# Tuning a nanobody against an archaeal Roadblock/LAMTOR2 protein

The target was a Roadblock/LAMTOR2 domain-containing protein from a Nitrososphaerota archaeon, possibly just one domain of it. The binder was a 112-residue nanobody.

Target sequence: MLFVNVVPENKDEFEILCDKVFKIDDKIRSCRVINNKGKLEAGGMREGLKALEDSKKDEMLFMELSLRVRMRHEFDEEFGAVEFSLSYRGKIIVVSFPMKDERVLLVTTERQVDLGKVPFEILKLLK

Starting nanobody: EVQLVESGGGLVQAGGSLRLSCVASGIIFHTYRMAWYRQPPGNERDWVATIGPITIRYADSVKGRFTVSRDNAKNTLYLQMNSLEPEDTATYYCWDNRREIWGQGTLVTVSS

Folding the sequences together gives this model.
């Protein structure tokens, strides 16, 4: 029997991760895995929601966050590694989680999300 | 390159059933999030259902009546629509969430 081994562009694990993140809280607006070139590998907006930014701004955001992850190792010996970073913005919350191979898990939420709980539940999925 | 082609639309009486298909080229469905949307005449597209690797979600207006599924061997996404109502009349589109592409759409008309 001959099989064509079709390797997905993204690993199944990243799409599964995003599904698990969405299940944590209905206030999560988007969940994305971004590679070290700022390109989307998995996830997206929660269906039924409209993105607040256009696609060009998405590329800028993804690149900026990828660079920040790479640049934040300066104090790892002193403070430990960054586990997540959070921007509390006027319309939404943006949370970024460094991943292996300089990937970033990028999550956006409504402002009313439980900040003492939700980022730490996401962190548990990454460990 | 990924392309999505919907089929299975048509005219059906209220209370009836219809199954829509969306054939995708270049996608392994169980890996990606796919969705059905519908556009009623003169209105915007509304989300209907989503199938991801481990989750399935439905809009409240279709819960219990519609079922989304997929056949990995055929790269085909399905929408089984039961207990159809005239309000379900719309052009139905399949959507690839990651690549942000739409199919051409298939028209469903539900008559009283």
């Amino acid at each position: 029997m001959l099989f064509v081994n079709v390797v997905p562009e993204n690993k199944d694990e990243f799409e599964i991760l995003c599904d698990k993140v969405f299940k944590i809280d209905d206030k999560i607006r988007s969940c994305r895995v971004i590679n070290n070139k700022g390109k989307l590998e998995a996830g997206g907006m929660r269906e039924g929601l409209k993105a607040l930014e256009d696609s060009k701004k998405d590329e800028m955001l993804f690149m900026e966050l990828s660079l920040r992850v790479r640049m934040r190792h300066e104090f790892d010996e002193e403070f430990g590694a960054v586990e997540f970073s959070l921007s509390y913005r006027g319309k939404i919350i943006v949370v970024s989680f460094p991943m292996k191979d300089e990937r970033v898990l990028l999550v956006t939420t409504e402002r009313q999300v439980d900040l003492g709980k939700v980022p730490f539940e996401i962190l548990k999925l990454l460990k | 390159e990924v392309q999505l082609v919907e089929s299975g639309g048509g005219l059906v009486q209220a209370g009836g059933s219809l199954r829509l298909s969306c054939v995708a080229s270049g996608i392994i469905f169980h890996t990606y999030r796919m969705a059905w949307y519908r556009q009623p005449p003169g209105n915007e597209r509304d989300w209907v259902a989503t199938i991801g690797p481990i989750t399935i979600r439905y809009a409240d207006s279709v819960k219990g009546r519609f079922t989304v599924s997929r056949d990995n061997a055929k790269n085909t996404l399905y929408l089984q629509m039961n207990s159809l109502e005239p309000e379900d009349t719309a052009t139905y589109y399949c959507w690839d969430n990651r690549r942000e592409i739409w199919g051409q759409g298939t028209l469903v008309t539900v008559s009283s």

All structures and binding effects here were computed, and however plausible, none was measured. Numbering is sequential along each chain, not by an antibody scheme, and residues are the nanobody's unless assigned to the target.

The starting design laid CDR1 and CDR2 along a target helix bearing Asp12, Glu15 and Asp19. Arg33 formed salt bridges with target Asp19 and Glu47, while the backbones of Ile54 and Thr55 hydrogen-bonded to that aspartate. Framework Trp47 rested on the target's Glu47 loop, and Arg98 in CDR3 reached another loop at target Leu40 and Glu41. This design was the first running best.

## p.Arg33Ile/p.Gly52Ile

Besides its two salt bridges, Arg33 in CDR1 packed on target Phe22; Gly52 in CDR2 grazed target Asp19. The mutant was predicted to bind worse and was dropped. It had no reliable pose, but isoleucine cannot pair with acids, and added bulk at 52 may have crowded the helix.

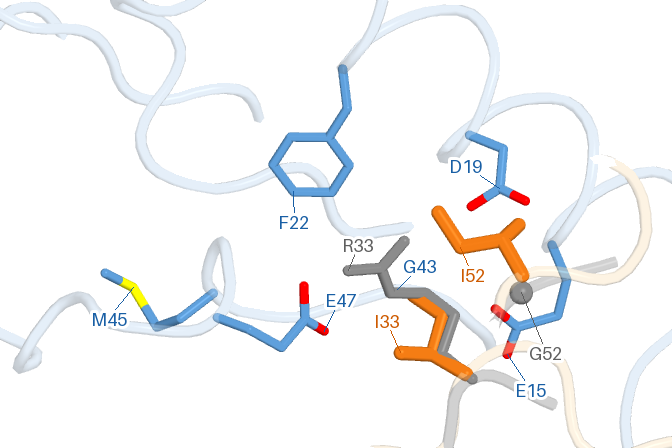
p.Arg33Ile/p.Gly52Ile laid onto the earlier pose near target Asp19, Phe22 and Glu47, with old side chains gray, new ones orange and target residues blue. Throughout, dashed lines are the polar contacts of just the one model drawn; the text counts only contacts that most of the models share.

## p.Ile28Leu/p.Arg98Pro

Ile28 in CDR1 had no stable contact, whereas Arg98 hydrogen-bonded to the backbone of target Leu40 and Glu41. Computed binding went down. The placement became uncertain, perhaps because proline both removed those bonds and constrained CDR3.

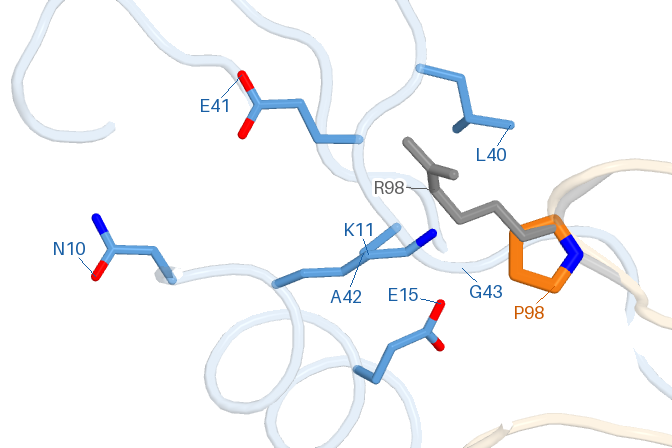
p.Arg98Pro near target Leu40, Glu41 and Ala42.

## p.Ile28Trp/p.Ile54Glu

This mutant changed the noncontacting Ile28 along with Ile54 in CDR2, which lay against target Asp19 and Lys20. It scored below the running best, without a dependable pose. A glutamate so near target Asp19 may have been repelled.

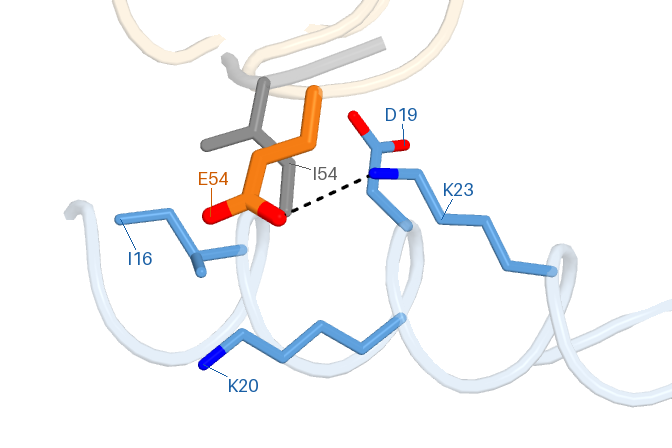
p.Ile54Glu beside target Asp19 and Lys20.

## p.Ile28Met/p.Thr50Arg

Ile28 became methionine, and Thr50, a CDR2 residue resting on target Glu47, became arginine. The pair was predicted to be deleterious, and no clear pose emerged. Arginine complements glutamate, but Arg33 and Arg57 already served that acid, and there may have been no room for another.

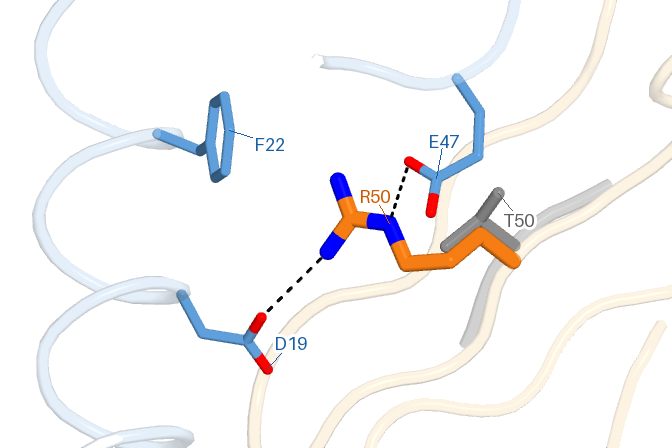
p.Thr50Arg near target Phe22 and Glu47.

## p.Asn97Gln/p.Arg98Gly

In CDR3, Asn97 only brushed target Gly43 to Met45, while Arg98 held the adjoining loop. These changes were expected to hurt. The mutant could not be placed reliably; glycine plausibly left too little to grip the loop.

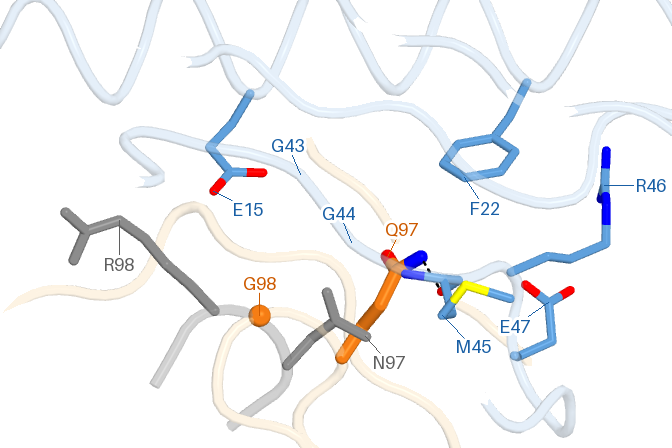
p.Asn97Gln/p.Arg98Gly near target Gly43, Gly44 and Met45.

## p.Ala35Pro/p.Arg57Lys

Ala35, at the end of CDR1, made no lasting contact. Arg57 in CDR2 paired with target Glu47, close to the like-charged target Arg46. Predicted binding fell, and the pose was unresolved. Since lysine kept the charge, a proline disturbing the nanobody's fold seemed the likelier cause.

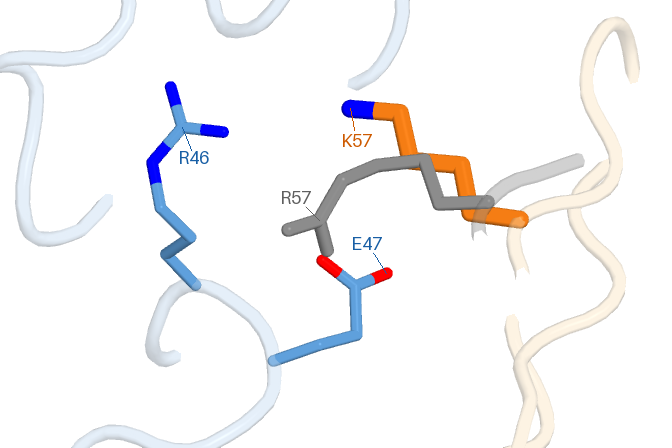
p.Arg57Lys beside target Arg46 and Glu47.

## p.Tyr32Ile/p.Gly52His

Tyr32 in CDR1 packed on target Glu15, and Gly52 sat just off target Asp19. The mutant scored below the starting design, which remained the running best. No trustworthy pose explained this, though histidine may have been too large for position 52.

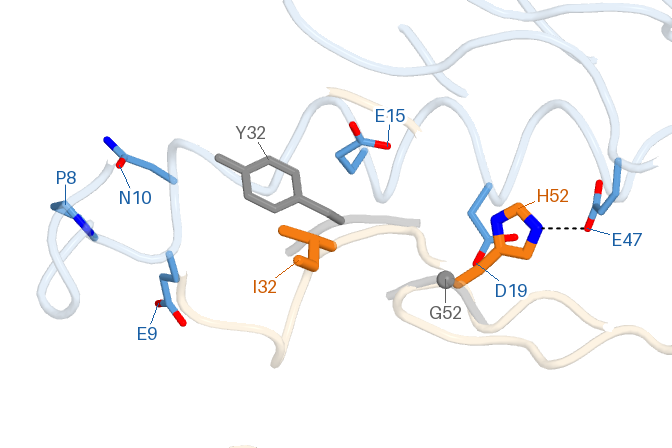
p.Tyr32Ile/p.Gly52His near target Glu15 and Asp19.

## p.His30Arg/p.Pro53Ala

His30 in CDR1 had no steady partner; Pro53 in CDR2 lay on target Glu15, Ile16 and Asp19. This mutant was predicted to bind better and became the running best.

The nanobody shifted, Arg30 formed a salt bridge with target Asp12, and Arg98 gained one with target Glu15. Ala53 still packed on target Ile16 and Asp19 and added a backbone hydrogen bond to the latter. Unlike proline, alanine has an amide hydrogen to donate, which probably suited this carboxylate, though neither change was tried alone.

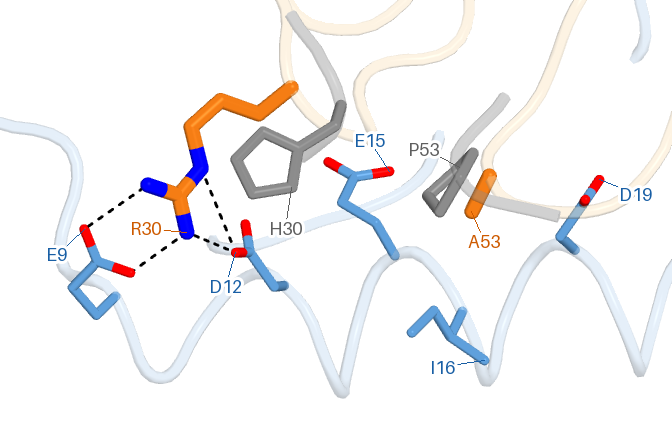
p.His30Arg/p.Pro53Ala along target Asp12, Glu15, Ile16 and Asp19.

## p.Gly26Tyr/p.Arg98Leu

Gly26 in CDR1 had no regular contact. Arg98 now bridged to target Glu15 while holding target Leu40 to Ala42. Computed binding dropped, and the mutant was set aside. Its pose was uncertain, but in this setting leucine may not have repaid the loss of arginine's polar contacts.

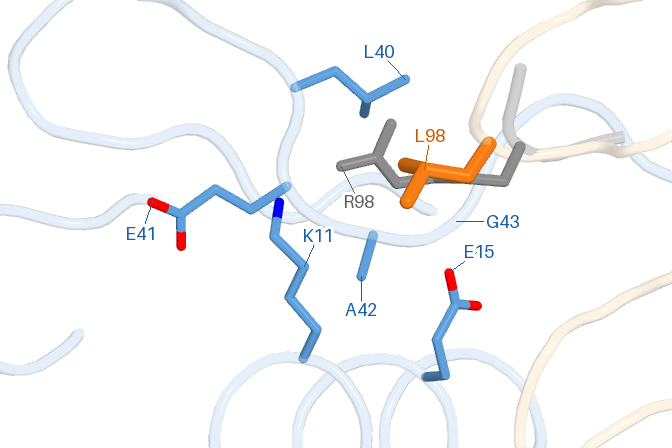
p.Arg98Leu near target Glu15, Leu40 and Glu41.

## p.Tyr32Phe/p.Gly52Pro

Tyr32 touched target Val7 and Glu15, and Gly52 still skimmed target Asp19. The mutant was predicted to bind far worse, with no credible pose. Losing a hydroxyl is a modest change, so suspicion fell on proline distorting the CDR2 backbone that held the aspartate.

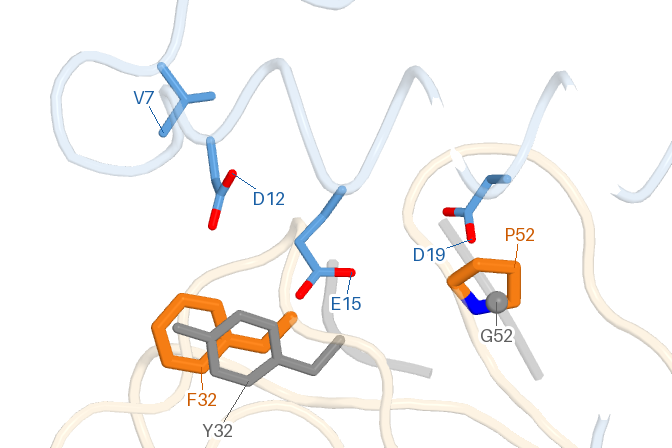
p.Tyr32Phe/p.Gly52Pro near target Val7, Glu15 and Asp19.

## p.Gly26Asp/p.Arg30Gln

Gly26 was free of the target, while Arg30 paired with target Asp12. The changes were predicted to be neutral and were not kept. Neither new residue made a steady contact. Arg57 also lost its salt bridge to target Glu47, though Thr50 gained a hydrogen bond there. The Arg30 bridge thus appeared dispensable, hinting that Ala53 had mattered more in the earlier gain.

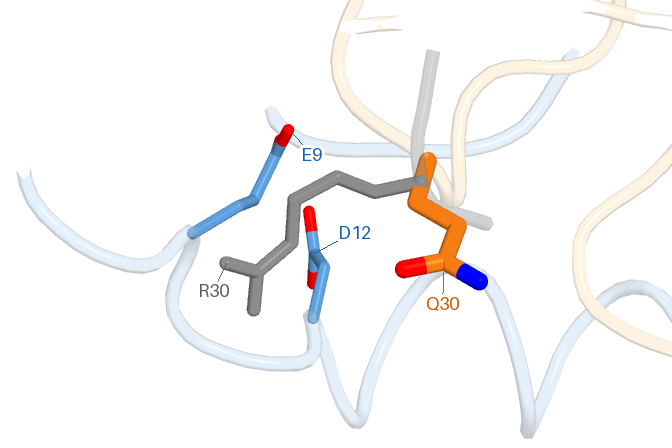
p.Arg30Gln near target Glu9 and Asp12.

## p.Phe29Ile/p.Thr31Ala

In CDR1, Phe29 had no stable contact, and Thr31 hydrogen-bonded to target Asp12 while packing on it and target Glu15. Computed binding went up, making this the running best.

Ala31 kept the packing without the hydrogen bond, and Ile29 stayed off the target. The pose moved, bringing Tyr37 onto target Gly48, Asn97 onto target Gly44, and Glu100 into a salt bridge with target Arg32. Smaller side chains may have let the nanobody settle differently.

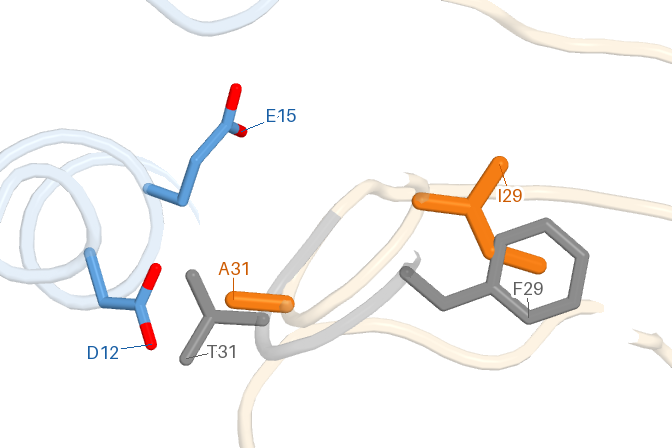
p.Phe29Ile/p.Thr31Ala near target Asp12 and Glu15.

## p.Gly52Ala/p.Arg57Lys

Gly52 hardly reached target Asp19, and Arg57 bridged to target Glu47 beside target Arg46. The mutant scored above the running best and replaced it.

Ala52 packed on target Asp19, although Thr55 stopped doing so, and Lys57 reproduced arginine's contacts. A methyl group plausibly filled a gap too tight for isoleucine or histidine, but the gain could not be assigned to one change.

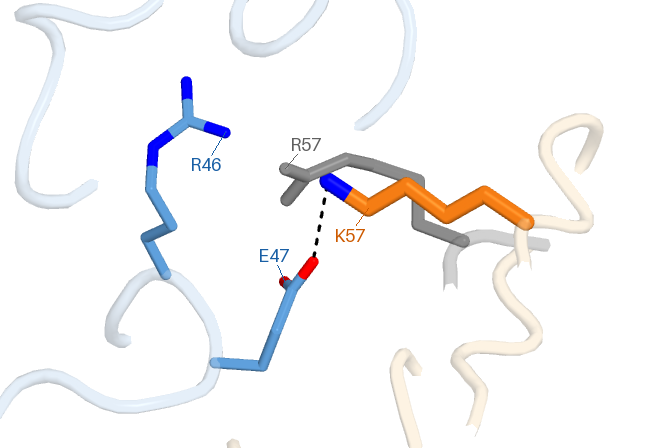
p.Arg57Lys next to target Arg46 and Glu47.

## p.Gly26Tyr/p.Ile28Asn

Neither Gly26 nor Ile28 held the target steadily. Computed binding was essentially unchanged, so the running best stood. The replacements made no stable contacts either, suggesting that this end of CDR1 was tolerant and that the earlier losses involving it came from the accompanying changes.

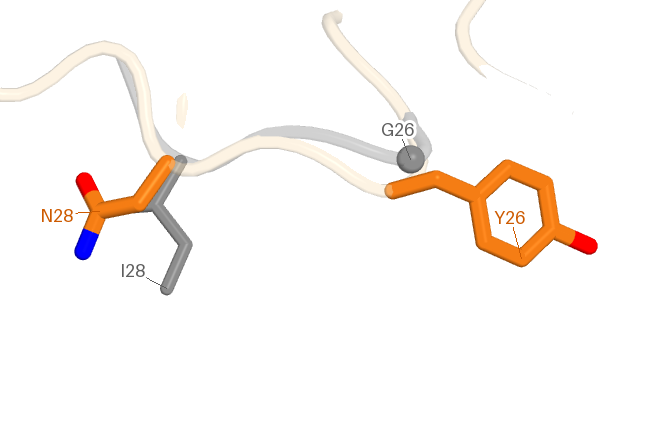
p.Gly26Tyr/p.Ile28Asn, with no target residue close enough to draw.

## p.Ala52Gly/p.Arg98Ala

Ala52 packed on target Asp19. Arg98 bridged to target Glu15, packed on target Leu40 and Ala42, and bonded to the backbone of target Glu41. The mutant scored far below the running best.

Gly52 scarcely met the aspartate, and Ala98 managed only packing on target Ala42 and a backbone bond to target Gly43. Arg99 took over the salt bridge to target Glu15, so lost packing seemed a better explanation than lost charge.

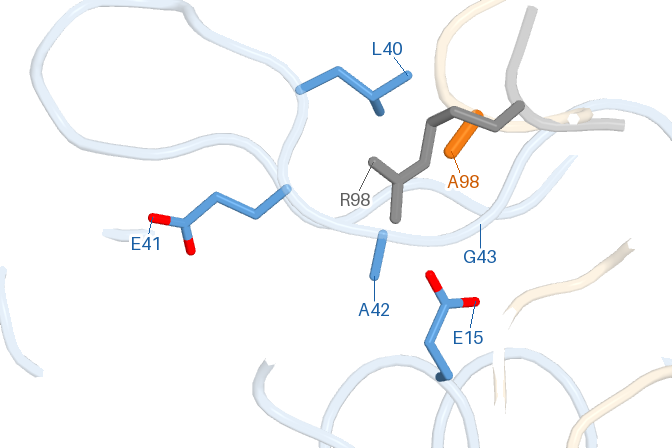
p.Arg98Ala near target Glu15 and Leu40 to Gly43.

## p.Tyr32Arg/p.Asn97Tyr/p.Arg98Leu

Tyr32 rested on target Glu15. Asn97 packed on target Gly44 and bonded to the backbone of target Met45, while Arg98 linked target Glu15 with the Leu40 loop. Together the changes were predicted to be beneficial, and all were kept.

The nanobody's Arg32 made little contact, but Tyr97 packed on target Met45 and Glu47, and Leu98 covered target Leu40 to Ala42. Arg33 gained a hydrogen bond to the backbone of target Met45. Broader packing probably offset the lost polar contacts. Leu98 had appeared in a lower-scoring mutant earlier, so its value may depend on its neighbors or the shifted pose.

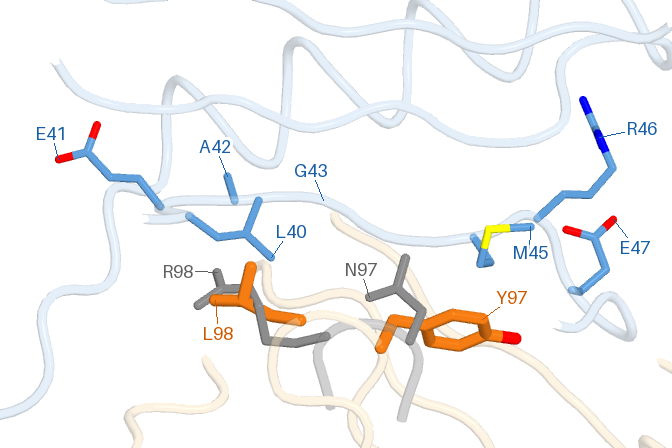
p.Asn97Tyr/p.Arg98Leu against target Leu40 to Ala42, Met45 and Glu47.

## The final design and what the target favors

That triple mutant was the overall best, with a confidently modelled interface and far better predicted binding than the start. It carried p.Phe29Ile/p.His30Arg/p.Thr31Ala/p.Tyr32Arg/p.Gly52Ala/p.Pro53Ala/p.Arg57Lys/p.Asn97Tyr/p.Arg98Leu.

Final nanobody: EVQLVESGGGLVQAGGSLRLSCVASGIIIRARRMAWYRQPPGNERDWVATIAAITIKYADSVKGRFTVSRDNAKNTLYLQMNSLEPEDTATYYCWDYLREIWGQGTLVTVSS

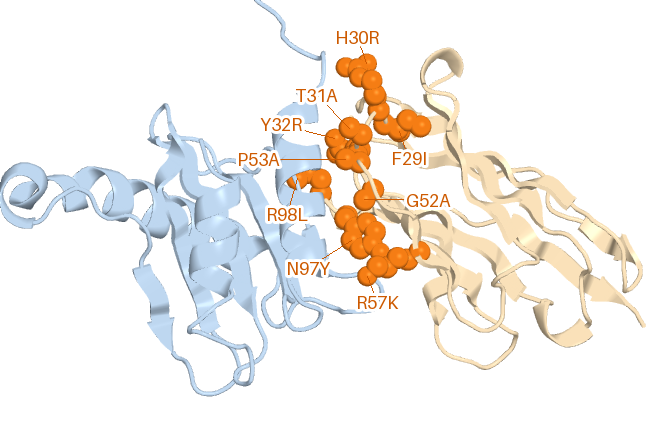
The final complex, with the target pale blue, the nanobody pale orange and side chains differing from the start as orange spheres.

The predictions favor a binder built around target Asp19 and Glu47. Arg33 bridges both, a positive residue at 57 supports the glutamate, and the backbone of positions 53 to 55 hydrogen-bonds to the aspartate. Small side chains suit the approach to the helix, with alanine at 31, 52 and 53. Arg30 can pair with target Asp12 but appears optional.

Beside the helix, the predictions favor substantial packing from CDR3: tyrosine at 97 on target Met45, together with leucine at 98 on the Leu40 loop, while Glu100 pairs with target Arg32. They disfavor removing Arg33, bulk or proline at 52, arginine at 50, an acid at 54, proline at 35, and glycine, alanine or proline at 98. Each of these was tried only alongside another change, so the cautions remain inferences.